# Minibinder edits against the cell division protein BolA

The target is the cell division protein BolA from Francisellaceae.

Target sequence: MDSTTVADQIKTQILSKVEPQAIIEVIDETHKHVKHKSYTQGKYYFVLNINSQKLSTITKIQSHKQIFKAVEDLMPYIHALSIKIKPE

Starting binder: GFEDAEDAVDFADENGLLPSGISKEFVKENMDLLMEAEVEPDPKNGEYVESYFAFDKKDPEKVLVIEVFEETGIVRVYLDDEGETHLIAEAKYQ

Every structure and binding outcome here comes from a model, not from a measurement.

## The binder's N-terminal loop and strands

Up, down or flat: where does predicted binding go with p.Glu3Ala, p.Phe55Trp and p.Val63Thr?

Prediction: Far down. Glu3 touches target His33, His36 and Tyr45, Phe55 rests on target His64, Lys65 and Phe68, and Val63 grazes the interface. The mutant cannot be placed reliably, so the cause is unresolved. The starting design remains the baseline.

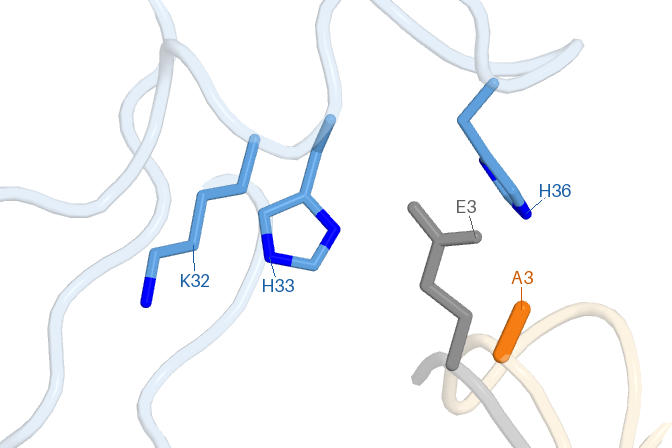
The p.Glu3Ala mutant overlaid on the earlier pose, with the old side chain gray, the new one orange, and target Lys32, His33 and His36 blue. In every panel, a dashed line is a polar contact in that particular model; the text follows the consensus of the predictions, so the two can differ.

Should the mutant with p.Glu3Gln, p.Ala37Phe and p.Val63Thr be considered a downgrade?

Prediction: Yes, a severe one, again without a trustworthy pose. Gln3 removes a charge, and Phe37 adds bulk beside the target's strand at Ser82 to Lys84. Both mutants so far alter position 3 and carry Thr63, so neither singles out a culprit.

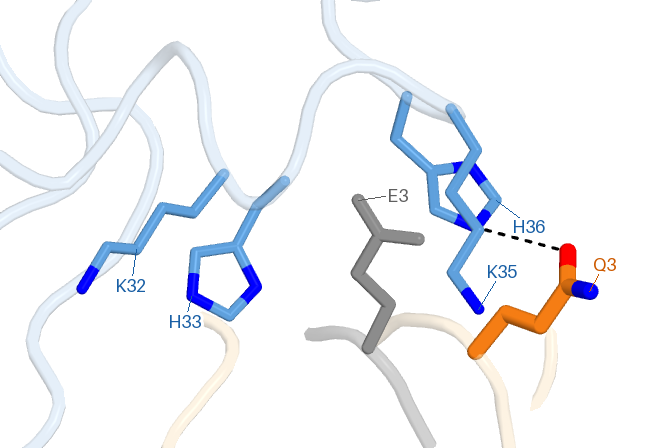
Edit p.Glu3Gln with target Lys32, His33, Lys35 and His36.

With p.Glu36Arg, p.Glu38Asp and p.Tyr48Met, is the binder expected to keep, gain or lose binding?

Prediction: Likely to gain. Arg36 gives up glutamate's hydrogen bond to target His64, while the shorter Asp38 settles against target Lys84, where its negative charge may help. Position 48 makes no lasting contact either way. Credit cannot be divided, and all three edits enter the baseline.

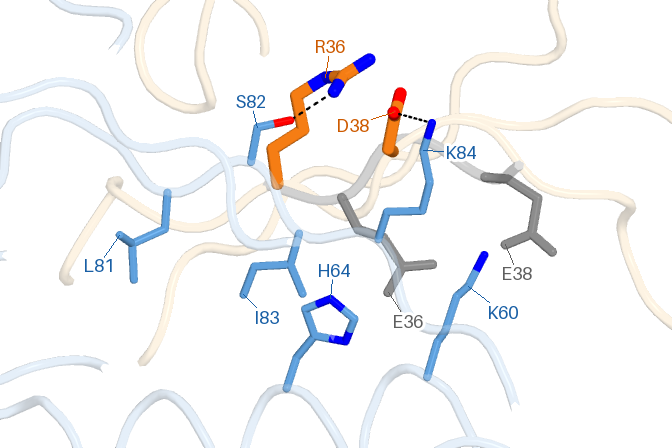
Edits p.Glu36Arg and p.Glu38Asp with target His64, Ile83 and Lys84.

Briefly: what do p.Glu3Ile, p.Leu34Gln and p.Glu40Leu do to modelled binding?

Prediction: They improve it, and all are carried forward. Ile3 trades hydrogen bonds for nonpolar contact with target His33, His36 and Tyr45. Where leucine only leans on target Met75 and Leu81, Gln34 hydrogen-bonds to the backbone of Met75 and pairs main chains with Leu81. Position 40 still only brushes target Lys60. Either set of new contacts could contribute.

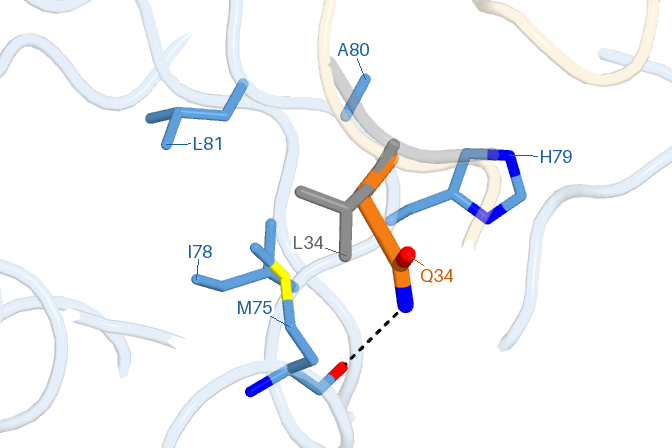
Edit p.Leu34Gln with target Met75, Ile78, His79 and Leu81.

How do p.Gln34Ile, p.Ala37Thr and p.Lys44Asp compare with the baseline?

Prediction: The mutant probably underperforms it. Ile34 contacts target Phe68, Leu81 and Ile83 but loses glutamine's bonds to the target backbone. Thr37 gains hydrogen bonds to target Ile83, and position 44 stays clear of the interface. The lost polar anchor at 34 is a plausible, unproven cause.

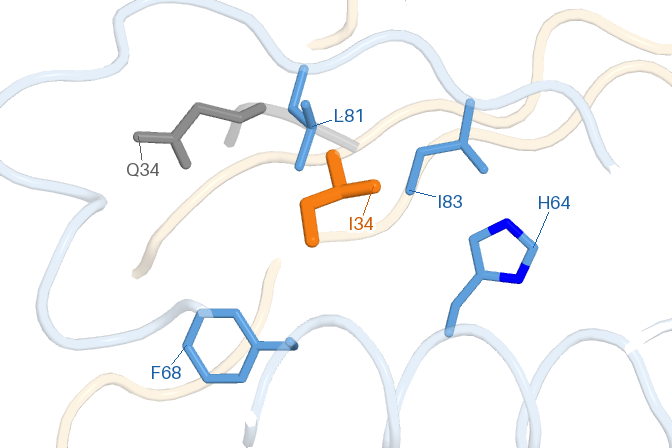
Edit p.Gln34Ile with target Phe68, Leu81 and Ile83, the old binder superimposed on the new pose.

## The face of the target helix

Is predicted binding tighter or looser after p.Glu61Asp?

Prediction: Looser. The binder's Glu61 forms salt bridges with target Lys65 and Lys69, plus a hydrogen bond to Lys65 through its backbone. Asp61 keeps only the Lys65 salt bridge. The charge is unchanged, so the shorter side chain probably lacks the reach to serve both lysines.

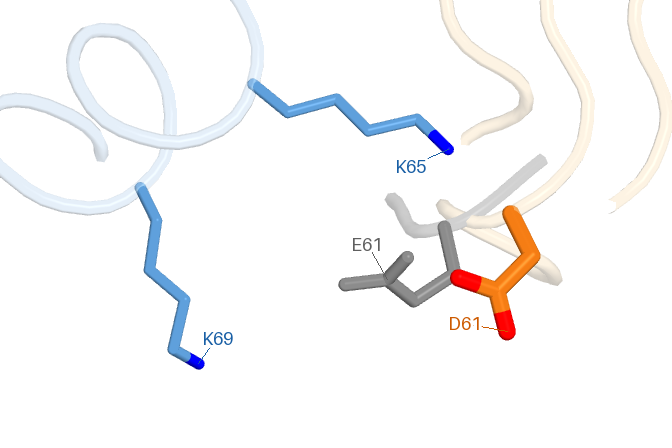
Edit p.Glu61Asp with target Lys65 and Lys69.

Does modelled binding go up, down or stay flat with p.Leu40Ala, p.Phe53Tyr and p.Tyr78Met?

Prediction: Sharply down. In the baseline, Phe53 and Tyr78 both lie against target Ile61, Phe53 also meets target His64, and Leu40 is peripheral. Changing both rings may disturb that packing, but no dependable pose emerges to confirm this.

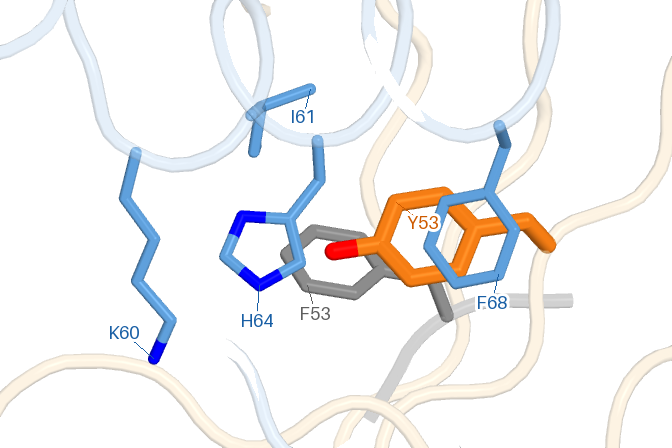
Edit p.Phe53Tyr with target Lys60, Ile61, His64 and Phe68.

Is the combination of p.Leu33Trp, p.Glu61Arg and p.Val63Leu a step down from the baseline?

Prediction: Yes, a large one, with no credible bound arrangement. Arg61 puts positive charge where glutamate pairs with target Lys65 and Lys69, so repulsion is a reasonable guess. Positions 33 and 63 make only glancing contact beforehand, though their added bulk could also matter.

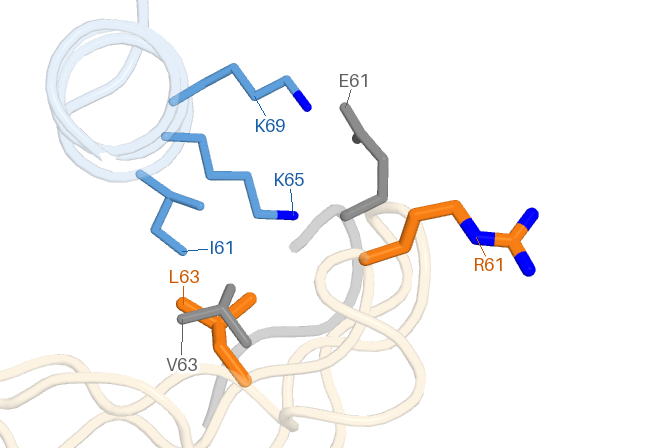
Edits p.Glu61Arg and p.Val63Leu with target Ile61, Lys65 and Lys69.

## The strand edge and surrounding loops

Is p.Gln34Asn expected to keep, gain or lose binding?

Prediction: Likely to gain, and Asn34 joins the baseline. The amide's hydrogen bonding moves from the backbone of target Met75 to that of Ile78 and His79, while the packing and the main-chain pairing with target Leu81 persist. The shorter amide appears to fit this target loop better.

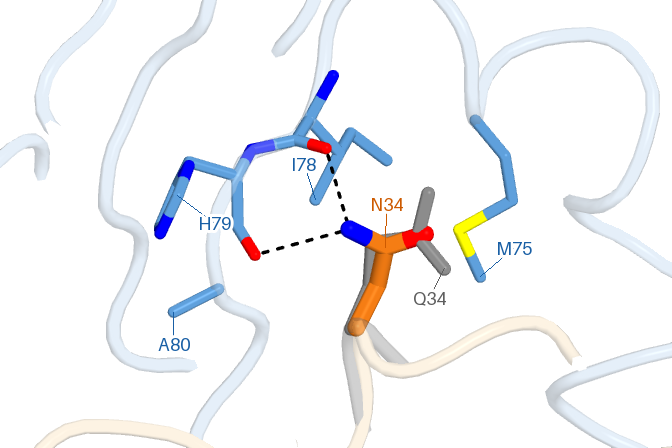
Edit p.Gln34Asn with target Met75, Ile78, His79 and Ala80.

In short, what is the predicted effect of p.Met35Gly with p.Pro60Asn?

Prediction: They greatly impair binding. Met35 nestles among target His64, Ile67, Phe68 and Ile83, a largely hydrophobic patch that glycine cannot fill. Asn60 loses proline's contact with target Phe68, and the binder's Asp32 loses it too. Uncovering this patch probably explains the drop, though the edits' shares are unknown.

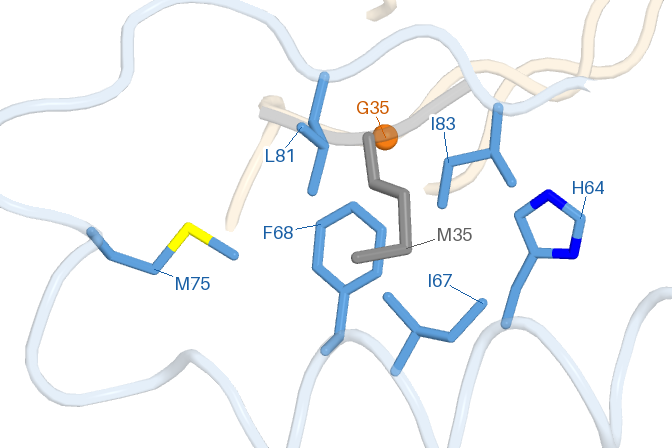
Edit p.Met35Gly with target His64, Ile67, Phe68 and Ile83.

How does the binder fare against the baseline with p.Ile3Val, p.Asp32Glu and p.Ala37Ile?

Prediction: It probably underperforms by a wide margin. Val3 retains isoleucine's partners, but Glu32 loses target Met75 and Ile37 loses target His64. The binder's Met35 also parts from target Ile67 and Ile83, suggesting that this stretch sits less snugly.

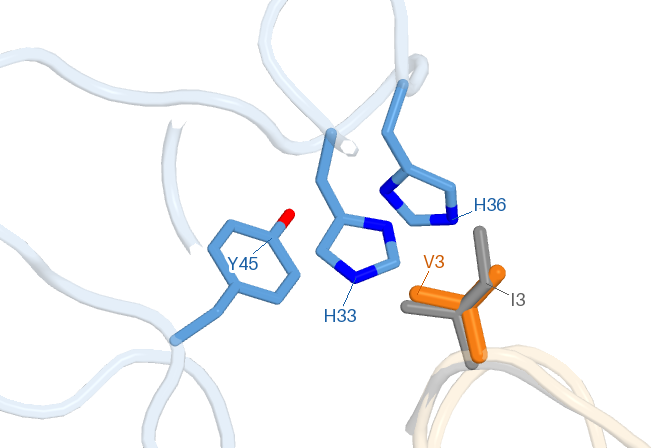
Edit p.Ile3Val with target His33, His36 and Tyr45.

Do p.Ile3Tyr and p.Asp32Trp make modelled binding tighter or looser?

Prediction: Looser. Trp32 keeps target Phe68 and Met75 and adds Pro76. Tyr3 hydrogen-bonds to target His33 but leaves Tyr45, and the binder's Glu6, Asp7 and Asp10 lose polar links to target Ser38, His36 and Lys37. The large ring at 3 may displace the binder's first helix, although it is not tested alone.

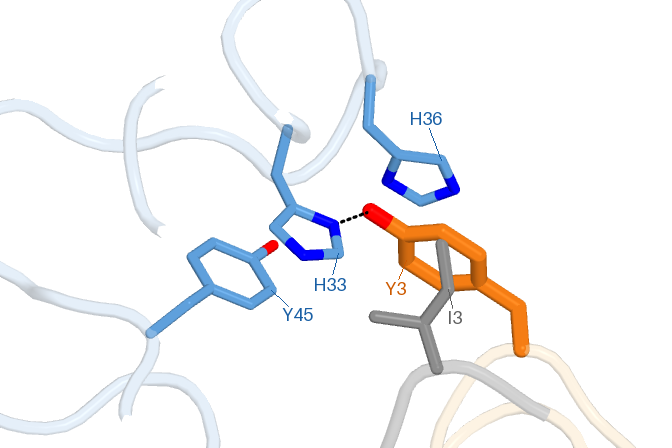
Edit p.Ile3Tyr with target His33, His36 and Tyr45.

## Around the target's Lys60 and Phe68

Up, down or flat for predicted binding after p.Phe55Leu and p.Glu61Leu?

Prediction: Steeply down. Leu55 keeps target Phe68 but loses the ring's contacts with His64 and Lys65. Uncharged Leu61 forfeits both salt bridges. Small packing gains elsewhere apparently cannot offset these losses.

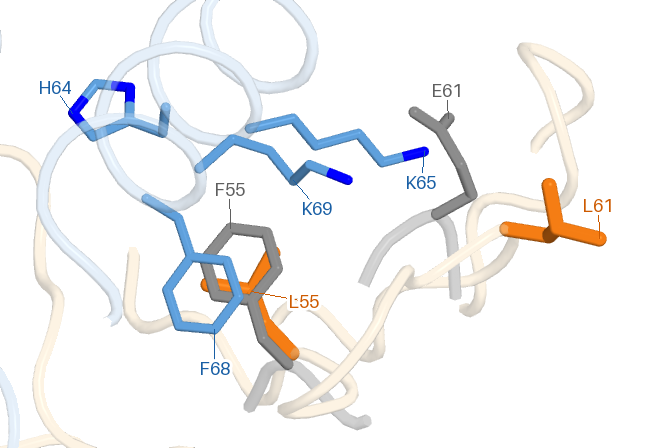
Edits p.Phe55Leu and p.Glu61Leu with target His64, Lys65, Phe68 and Lys69.

Should p.Leu40Glu alone count as a downgrade?

Prediction: Yes, a major one. Leu40 only skims target Ile85, whereas Glu40 forms a salt bridge with target Lys60. Elsewhere the binder's Glu6 loses target Ser38 and its Tyr78 loses target Ile61, while Met35 and Phe53 gain contacts. These shifts do not readily explain so large a drop.

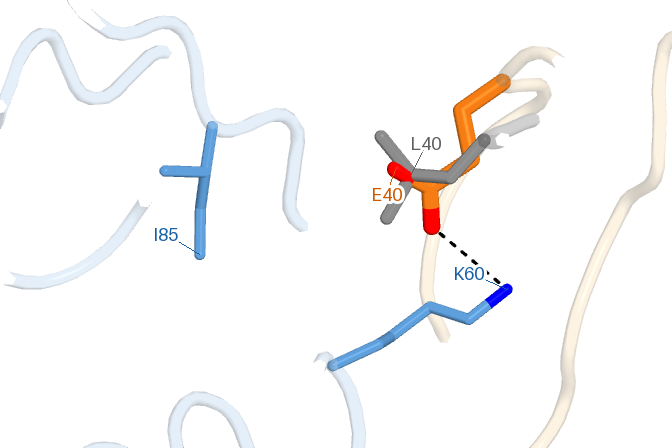
Edit p.Leu40Glu with target Lys60 and Ile85.

With only p.Phe53Tyr, should we expect binding to be kept, gained or lost?

Prediction: Some is likely to be lost. Tyr53 keeps target His64 and adds Ile61, but the binder's Ser51 and Glu67 lose target Lys60, and its Tyr78 loses Ile61. Accommodating the hydroxyl may unsettle these neighbors.

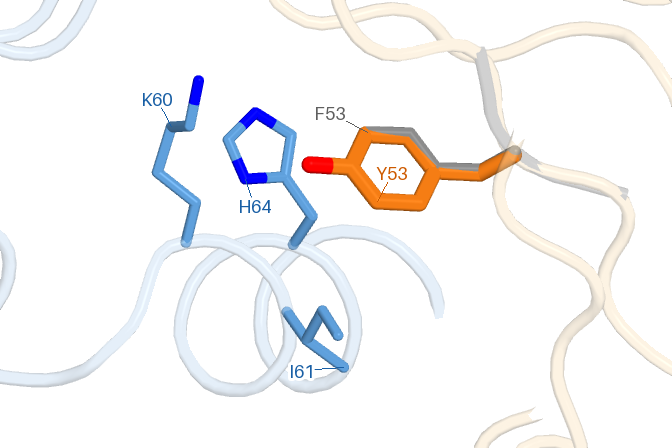
Edit p.Phe53Tyr with target Lys60, Ile61 and His64.

Briefly: how does modelled binding respond to p.Asp32Tyr with p.Leu40Glu?

Prediction: It improves, and both edits are kept. Tyr32 holds aspartate's contacts with target Phe68 and Met75 and extends to Glu72, while Glu40 only grazes target Lys60. Because p.Leu40Glu alone fares much worse, the credit points to Tyr32, whose ring probably covers this nonpolar surface better.

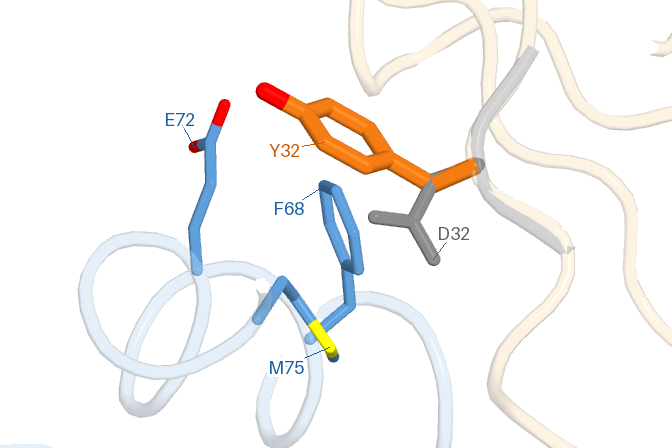
Edit p.Asp32Tyr with target Phe68, Glu72 and Met75.

## What BolA asks of a binder

This last mutant is the best design, with a confidently modelled interface and a predicted performance far above the start. It carries p.Glu3Ile, p.Asp32Tyr, p.Leu34Asn, p.Glu36Arg, p.Glu38Asp and p.Tyr48Met, with position 40 back at glutamate.

Final binder: GFIDAEDAVDFADENGLLPSGISKEFVKENMYLNMRADVEPDPKNGEMVESYFAFDKKDPEKVLVIEVFEETGIVRVYLDDEGETHLIAEAKYQ

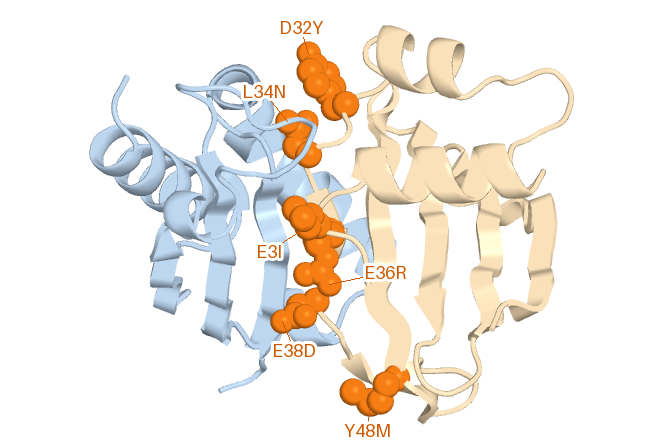
The whole final complex, with the target pale blue, the binder pale orange and side chains that differ from the start as orange spheres.

The predictions favor nonpolar cover for the target helix from Lys60 to Met75, supplied by the binder's Tyr32, Met35, Phe53, Phe55, Pro60 and Tyr78. They also favor acids facing its lysines, especially a glutamate at binder position 61, long enough to reach target Lys65 and Lys69.

Along the target's loop and strand edge, they favor a short amide at binder position 34, with the main chains of Asn34, Arg36 and Asp38 pairing with target Leu81 and Ile83. The binder's Ile3 suits the target's His33, His36 and Tyr45 patch, though its contribution is never isolated.

The predictions discourage shortening binder Glu61 or adding a hydroxyl to Phe53. Evidence from combined edits also argues against removing the acid at 61, shrinking Met35, replacing Phe55, making 34 hydrophobic or enlarging Ala37. A new contact is not enough by itself: Glu40 gains a salt bridge in a mutant predicted to be much worse.